# Designing a minibinder against regX3

Target, the sensory transduction protein regX3 from a Lachnospiraceae bacterium (possibly one domain of it): MELISRVKALLRRTKDMVETPVLTSGSIEVDTEKRIVTVNGAVCELTFKEFELLKMLLINQGIVLSRNKIMDQVWGFDYEGESRTVDMHIKTLRQKLGEGGGAIKTVRNVGYVMGR

Starting minibinder: IRALIRYFDYLDNILDNLRDQRRRLIRRASSSSSSSSSSSIIATITRRIEALRREMNRIFDEMEAAEAAEAAAEQ

Modelled complex:
């Protein structure tokens, strides 16, 4: 029992390296456990919504995410606001990321994608 | 543009708080132990949420206009 538990702990650490809590795209780095965002090593302060939005984009790099899918995940299924809410928060997020904001691409009439 | 973002963030925080407050009141009303005064409060909060969304839309339009003006000036 004790030996098996030790082996499982080691496997979890190896698995953590594969399922990293740190997400990256270019100069952007997000520590999902500590909820710290850096751009070129400089801390970037985001609102809760902006952080969740960035996290979703990074998890889904290269995949175009629709405005409705983003709204459902970040704001929840019970959100009755306009899909424009997503556009507003993308704008504030891009501004706060500075040069890193260029990694977020607009797909006209569809949504947004994090480039690699 | 930074001042507009700070104002936007401020309003969005109020909006989130009002959405949470309304959600809690709706849950209590559905438990059949609520009074008609809860329904009036829910309606009032809903109107405030709608007003906040309209103001946030206006701020977003202002941000877009400022960006367009900057782009035109660079041309």
């Amino acid at each position: 029992m004790e030996l098996i538990s030790r082996v499982k702990a080691l496997l979890r650490r190896t698995k953590d390296m594969v399922e990293t809590p740190v997400l990256t795209s270019g100069s952007i780095e997000v520590d999902t456990e500590k909820r710290i965002v850096t751009v070129n090593g400089a801390v970037c302060e985001l609102t809760f919504k902006e952080f969740e939005l960035l996290k979703m984009l990074l998890i889904n790099q290269g995949i175009v995410l629709s405005r409705n899918k983003i709204m459902d995940q970040v704001w929840g299924f019970d959100y009755e606001g306009e899909s424009r809410t997503v556009d507003m928060h993308i704008k504030t997020l891009r501004q706060k990321l500075g040069e890193g904001g260029g990694a977020i691409k607009t797909v006209r009439n569809v949504g947004y994608v994090m480039g690699r | 543009i930074r001042a507009l973002i700070r104002y936007f963030d401020y309003l969005d925080n109020i909006l989130d708080n009002l959405r949470d407050q309304r959600r809690r009141l709706i849950r209590r009303a559905s438990s059949s132990s609520s009074s008609s005064s809860s329904s009036s409060i829910i309606a009032t909060i809903t109107r405030r949420i709608e007003a906040l969304r309209r103001e946030m839309n206006r701020i977003f339009d202002e941000m877009e206009a400022a960006e367009a003006a900057e782009a035109a000036a660079e041309q």

The target site includes a charged patch around T47, F48, K49 and E50, a mostly looped stretch from W75 to E82, and a helical surface from R84 to K96. The binder faces it with two helices.

All structures and changes in binding here are computed, and none has been checked by measurement. Each mutant alters the binder's parent sequence, meaning the best design so far.

## 1. F8->P

Binder F8, in helix 1, rests against target M88, H89 and T92. What does proline do here?

Result: The mutation is expected to reduce affinity sharply, and no reliable pose emerges. Proline removes the aromatic ring and a backbone hydrogen bond donor, probably harming both packing and helix.

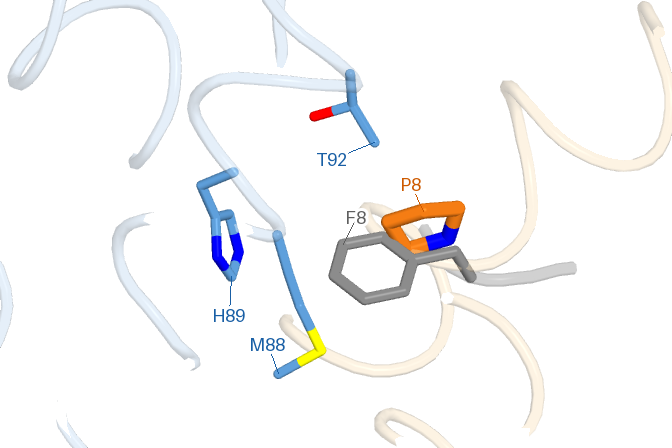
F8->P overlaid on the parent's pose near target M88, H89 and T92, with the old side chain gray, the new one orange and target residues blue. Dashes in these pictures mark polar contacts in a single prediction; the text counts only contacts that most of the models share.

## 2. D12->T + F60->L + E64->K

D12 hydrogen-bonds to target H89. In helix 2, F60 lies against target R84, D87, M88 and K91, and E64 forms a salt bridge with K91. How does this combination fare?

Result: A large loss of affinity is expected, with no dependable pose. Leucine offers less packing surface and lysine could repel target K91, but the effects cannot be separated.

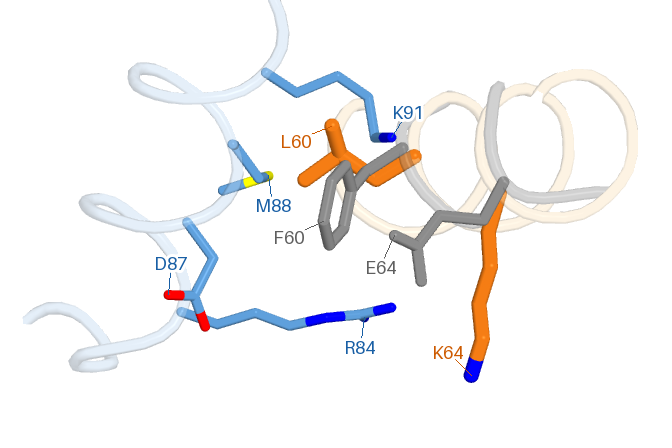
F60->L + E64->K overlaid on the parent's pose near target R84, D87, M88 and K91.

## 3. I1->M

I1, at the binder's nonhelical tip, only grazes target Q95. Does methionine make a difference?

Result: It is expected to enhance affinity greatly, and this mutant becomes the parent sequence. M1 packs against Q95, and binder M63 gains contact with target T92. The longer, flexible side chain may reach the surface more easily.

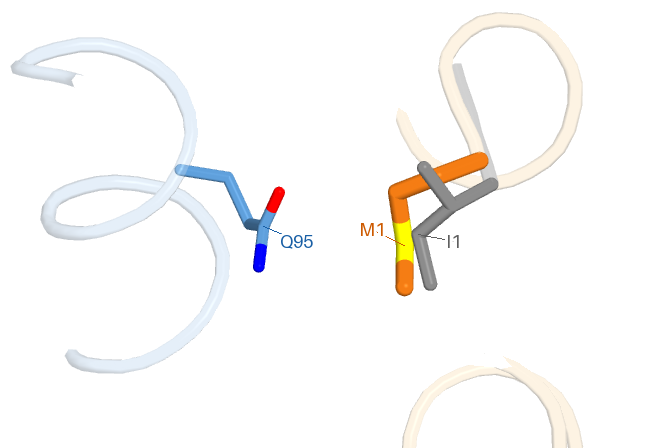
I1->M beside target Q95.

## 4. I5->D + F8->L + D9->N + R22->N

In helix 1, I5 touches target T92 and Q95, while F8 covers M88, H89 and T92. D9 contacts target T47 and pairs with K96, close to the like-charged E50. R22 pairs with target E80. What follows from replacing them together?

Result: Predicted affinity falls steeply, and the pose is uncertain. Reduced hydrophobic packing at positions 5 and 8 is a plausible contributor.

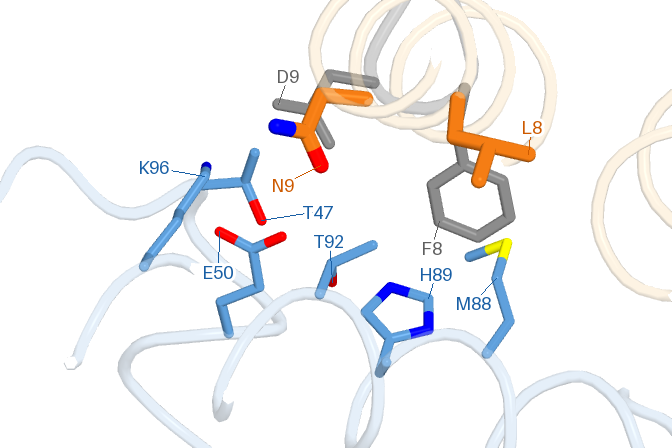
D9->N + F8->L near target T47, E50, M88, H89, T92 and K96.

## 5. M1->K + D9->E + R23->L

M1 touches target Q95, D9 pairs with target K96, and R23 in helix 1 pairs with target D78. How do these swaps affect binding?

Result: They are expected to reduce affinity substantially. E9 retains the old contacts, including the unfavorable approach to target E50, but K1 and L23 find no stable partners. Hydrogen bonds from binder N57 to target R84 and binder E67 to target Q95 also disappear, so the cost may be spread out.

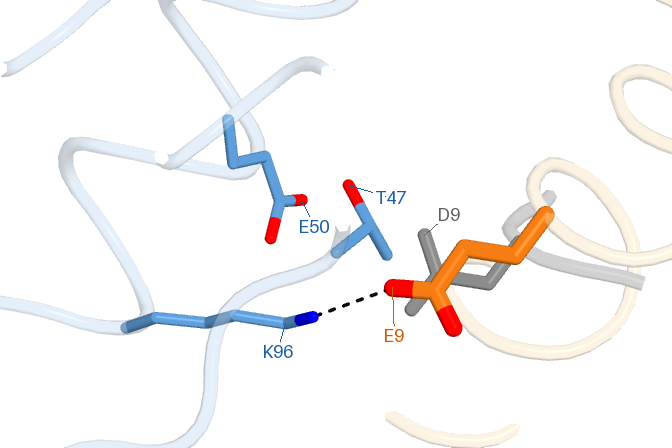
D9->E near target T47, E50 and K96.

## 6. R19->I + M56->F + N57->M + F60->W

R19 in helix 1 leans on target Y79. In helix 2, M56 grazes target M88, N57 hydrogen-bonds to R84, and F60 spans R84, D87, M88 and K91. What does a more hydrophobic face do?

Result: Affinity is expected to drop. I19 still meets Y79, and F56 still only brushes M88. Despite some new contacts elsewhere, target R84 loses its interactions at binder positions 57 and 60 and its salt bridge with D61, which may explain the decline.

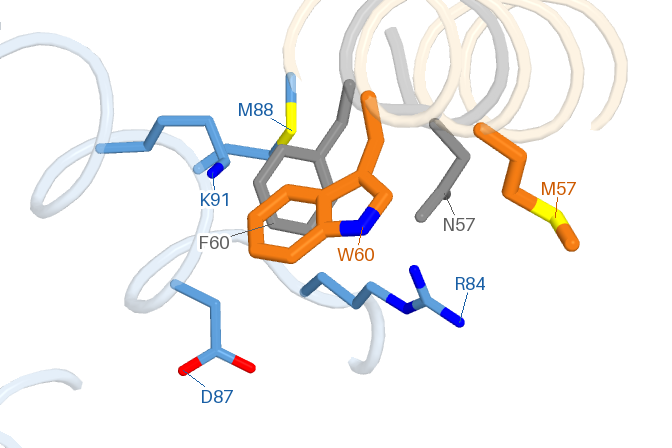
F60->W + N57->M near target R84, D87, M88 and K91.

## 7. R19->L

R19 lies against the ring of target Y79. Does its charge matter?

Result: Predicted affinity is essentially unchanged, so the parent stays. L19 also packs against Y79, suggesting that a nonpolar surface suffices. Binder R23 loses its salt bridge with target D78, while R53 and N57 gain contacts.

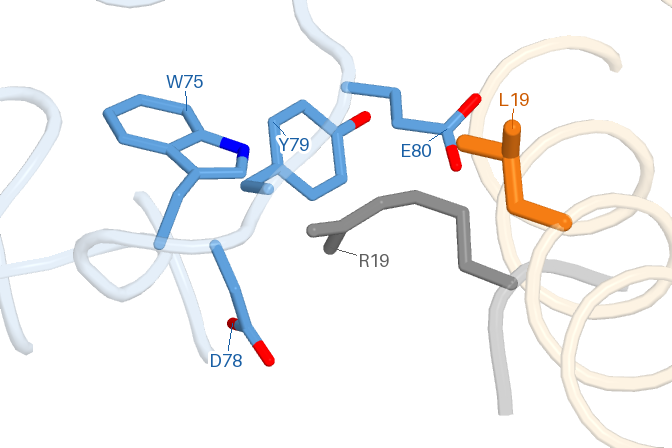
R19->L near target W75, D78, Y79 and E80.

## 8. M1->F + R19->H + R53->Q

M1 contacts target Q95 and R19 contacts target Y79. R53, in helix 2, lies along the target loop at Y79, E80 and G81. How is this set received?

Result: It is expected to reduce affinity markedly. F1 and H19 keep their partners, Q53 shifts to target E82, and binder N57 loses its hydrogen bond to target R84. These shifts do not clearly explain so large a loss.

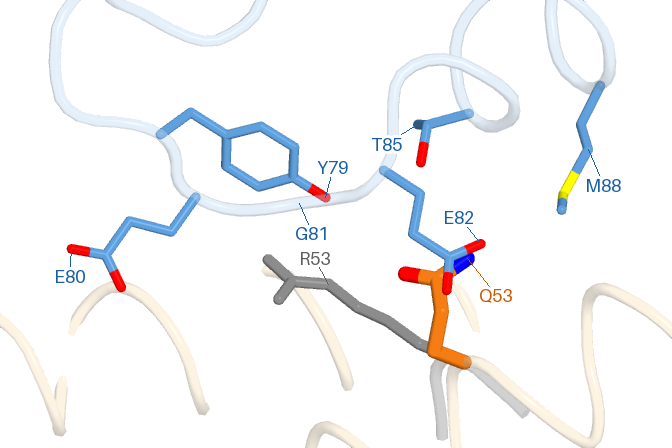
R53->Q near target Y79, E80, G81, E82, T85 and M88.

## 9. F8->I + R23->Q + F60->M

F8 and F60 both press on target M88 and its neighbors, and R23 pairs with target D78. Can aliphatic side chains stand in for the rings?

Result: A steep decline in affinity is expected. M60 keeps the old partners, but I8 retains only M88, and Q23 has no lasting contact. The salt bridge from binder E64 to target K91 also goes. Poorer coverage of target H89 and T92 may contribute.

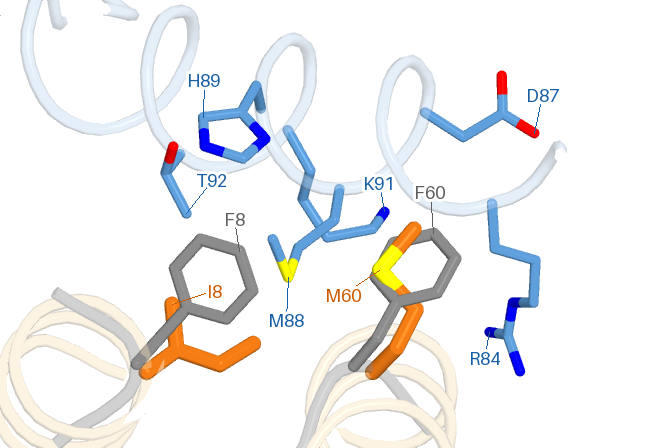
F60->M + F8->I near target R84, D87, M88, H89, K91 and T92.

## 10. I5->G + D12->Y + R23->K

I5 packs against target T92 and Q95, D12 hydrogen-bonds to H89, and R23 pairs with D78. What happens when bulk is redistributed along helix 1?

Result: The mutant is expected to bind much more weakly. Y12 reaches target K49, W75 and H89, and K23 keeps the salt bridge. However, G5 loses its contacts and binder D16 no longer pairs with target K49. Glycine may also loosen the helix.

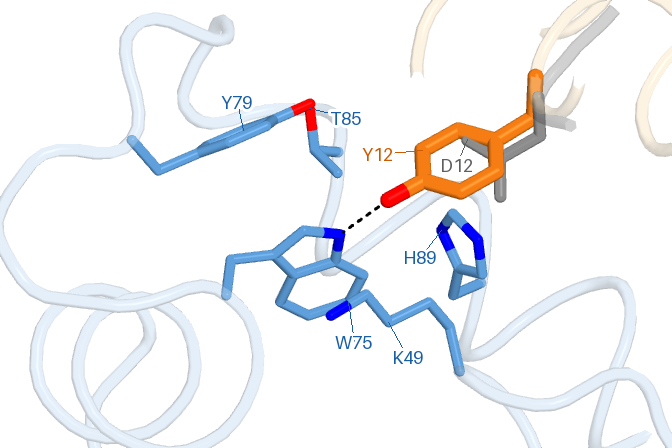
D12->Y near target K49, W75, Y79, T85 and H89.

## 11. R53->D

R53 runs along target Y79, E80 and G81. What does reversing its charge do?

Result: Little change in affinity is expected, and the parent is kept. D53 makes no steady contact, while binder N57 gains one with target M88 and I5 loses one with T92. The arginine's loop contacts appear dispensable.

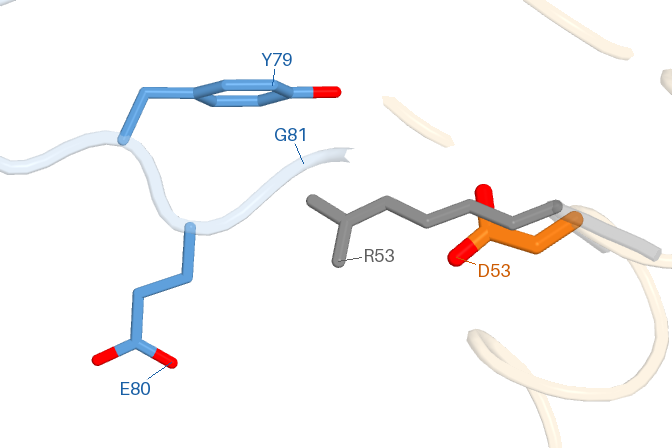
R53->D near target Y79, E80 and G81.

## 12. D12->I + D61->Y + E67->L

D12 hydrogen-bonds to target H89. In helix 2, D61 pairs with target R84, and E67 pairs with K91 and hydrogen-bonds to Q95. Can uncharged residues replace these acids?

Result: The swaps are expected to reduce affinity severely, leaving no trustworthy pose. The acids probably help to position the binder on this basic surface, though none is tested alone.

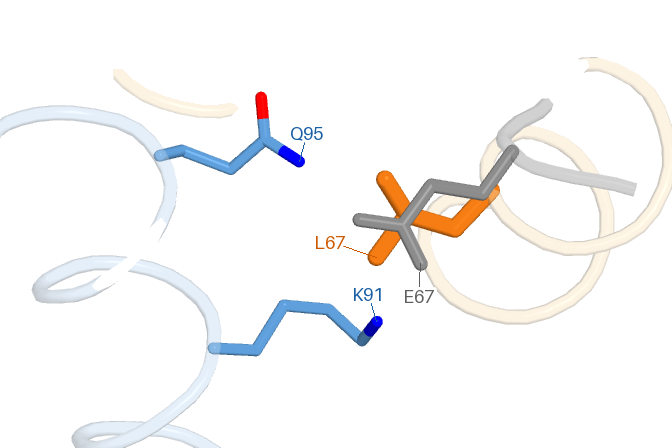
E67->L overlaid on the parent's pose near target K91 and Q95.

## 13. D12->Y + D16->K + R53->S + F60->V

D12 bonds to target H89, and D16 in helix 1 pairs with target K49. R53 touches the target's Y79 loop and F60 its M88 region. How does the binder respond?

Result: Affinity is expected to fall a long way, and no convincing pose is found. K16 could repel target K49, and valine offers far less surface than phenylalanine.

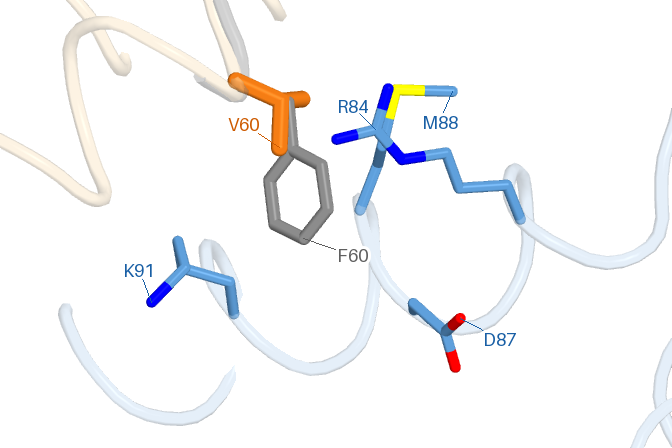
F60->V overlaid on the parent's pose near target R84, D87, M88 and K91.

## 14. R19->Y + R53->H + N57->K

R19 and R53 both touch target Y79, and N57 hydrogen-bonds to target R84. What do two rings and a lysine bring?

Result: The prediction is a large reduction in affinity. Y19 and H53 keep the loop contacts, and Y19 adds a hydrogen bond to the backbone of target E80. K57, however, puts positive charge beside target R84, a likely penalty. Binder M1 and M63 also lose contacts.

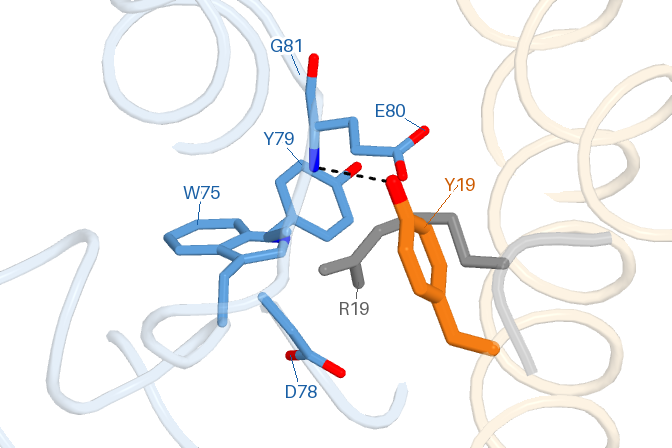
R19->Y near target W75, D78, Y79, E80 and G81.

## 15. D12->E + R53->E + F60->T

D12 bonds to target H89, R53 follows the Y79 loop, and F60 covers the M88 region. What is the effect of these polar replacements?

Result: Much weaker binding is expected, without a reliable pose. Since an acid at position 53 is tolerated in mutant 11, suspicion falls on the lost ring at 60 or the longer side chain at 12.

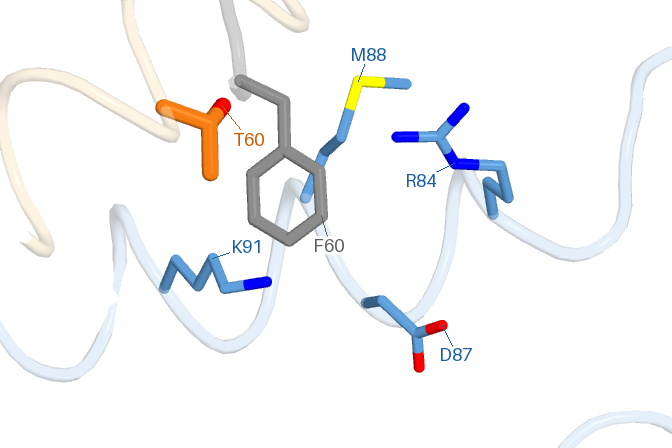
F60->T near target R84, D87, M88 and K91.

## 16. D9->S + D16->H + R19->L + F60->Y

D9 pairs with target K96 near E50, and D16 pairs with target K49. R19 touches target Y79, and F60 spans R84, D87, M88 and K91. What do these mutations do together?

Result: They are expected to enhance affinity, giving a new parent sequence. S9 hydrogen-bonds to K96 without placing a charge near E50, which may help. H16 packs against target F48, while L19 and Y60 keep the old partners. Binder D12 gains a hydrogen bond to target T47, I5 trades T92 for K96, and M1 leaves Q95. No single mutation can be credited.

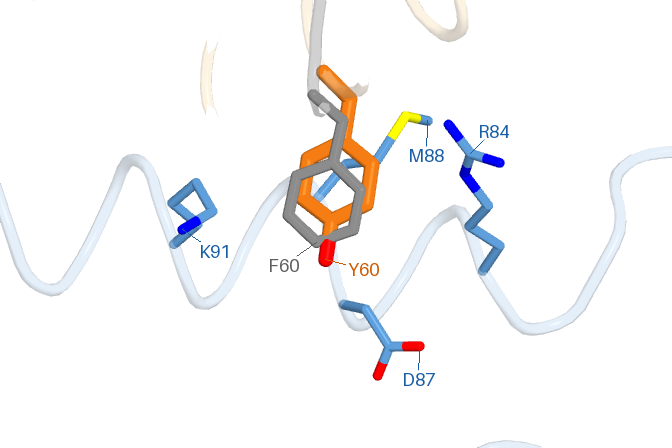
F60->Y near target R84, D87, M88 and K91.

## 17. L15->H + R53->L + N57->L

L15 in helix 1 skims target Y79, and R53 lies along Y79, E80 and G81. N57 hydrogen-bonds to target R84 and touches M88. How does this exchange turn out?

Result: Affinity is expected to rise, and the mutant becomes the parent sequence. H15 packs against Y79, L53 against G81, and L57 against target E82, R84 and M88. Binder M56 also gains contact with M88, and H16 with target K49. The combined packing plausibly outweighs the lost hydrogen bonds.

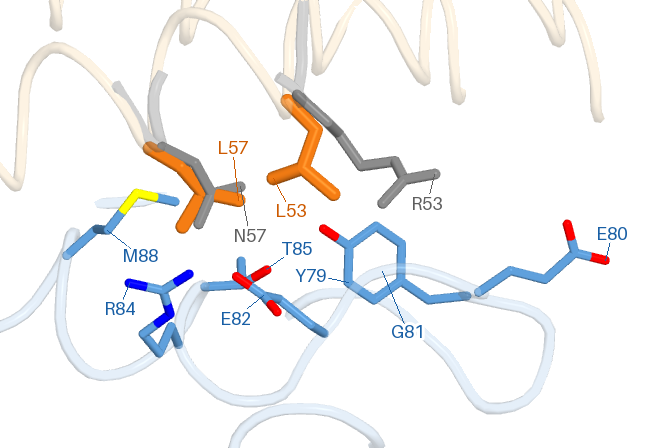
R53->L + N57->L near target Y79, E80, G81, E82, R84, T85 and M88.

## What the target wants

Mutant 17 is the best design overall, with a confidently modelled interface and much higher predicted affinity than the start. It carries I1->M + D9->S + L15->H + D16->H + R19->L + R53->L + N57->L + F60->Y.

Final sequence: MRALIRYFSYLDNIHHNLLDQRRRLIRRASSSSSSSSSSSIIATITRRIEALLREMLRIYDEMEAAEAAEAAAEQ

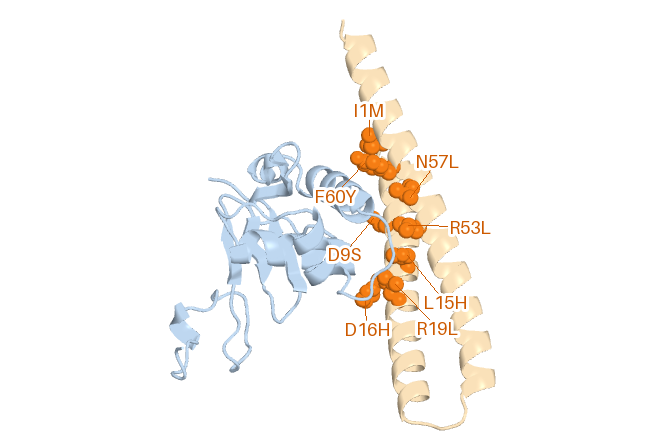
The final complex, with the target pale blue, the binder pale orange and side chains that differ from the start shown as orange spheres.

The predictions favor a hydrophobic center over target M88, H89, K91 and T92. Binder F8 and a phenylalanine or tyrosine at 60 supply it, supported by I5, M56, L57 and M63. Around it, they favor keeping D12 for target T47 and H89, D61 for R84, and E64 and E67 for K91.

At the edges, the best design uses a small, neutral polar residue at 9 for target K96, histidine at 16 for F48 and K49, and H15 and L19 for Y79. It retains R23 opposite target D78. Neither position 19 nor 53 needs arginine. Methionine is favored over isoleucine at position 1, although its contact with target Q95 does not persist.

The predictions argue against proline or glycine in the contact face of helix 1, smaller side chains at 8 or 60, and lysine facing target K49, R84 or K91. Most of these preferences come from combined mutations, so they are less certain for any one position.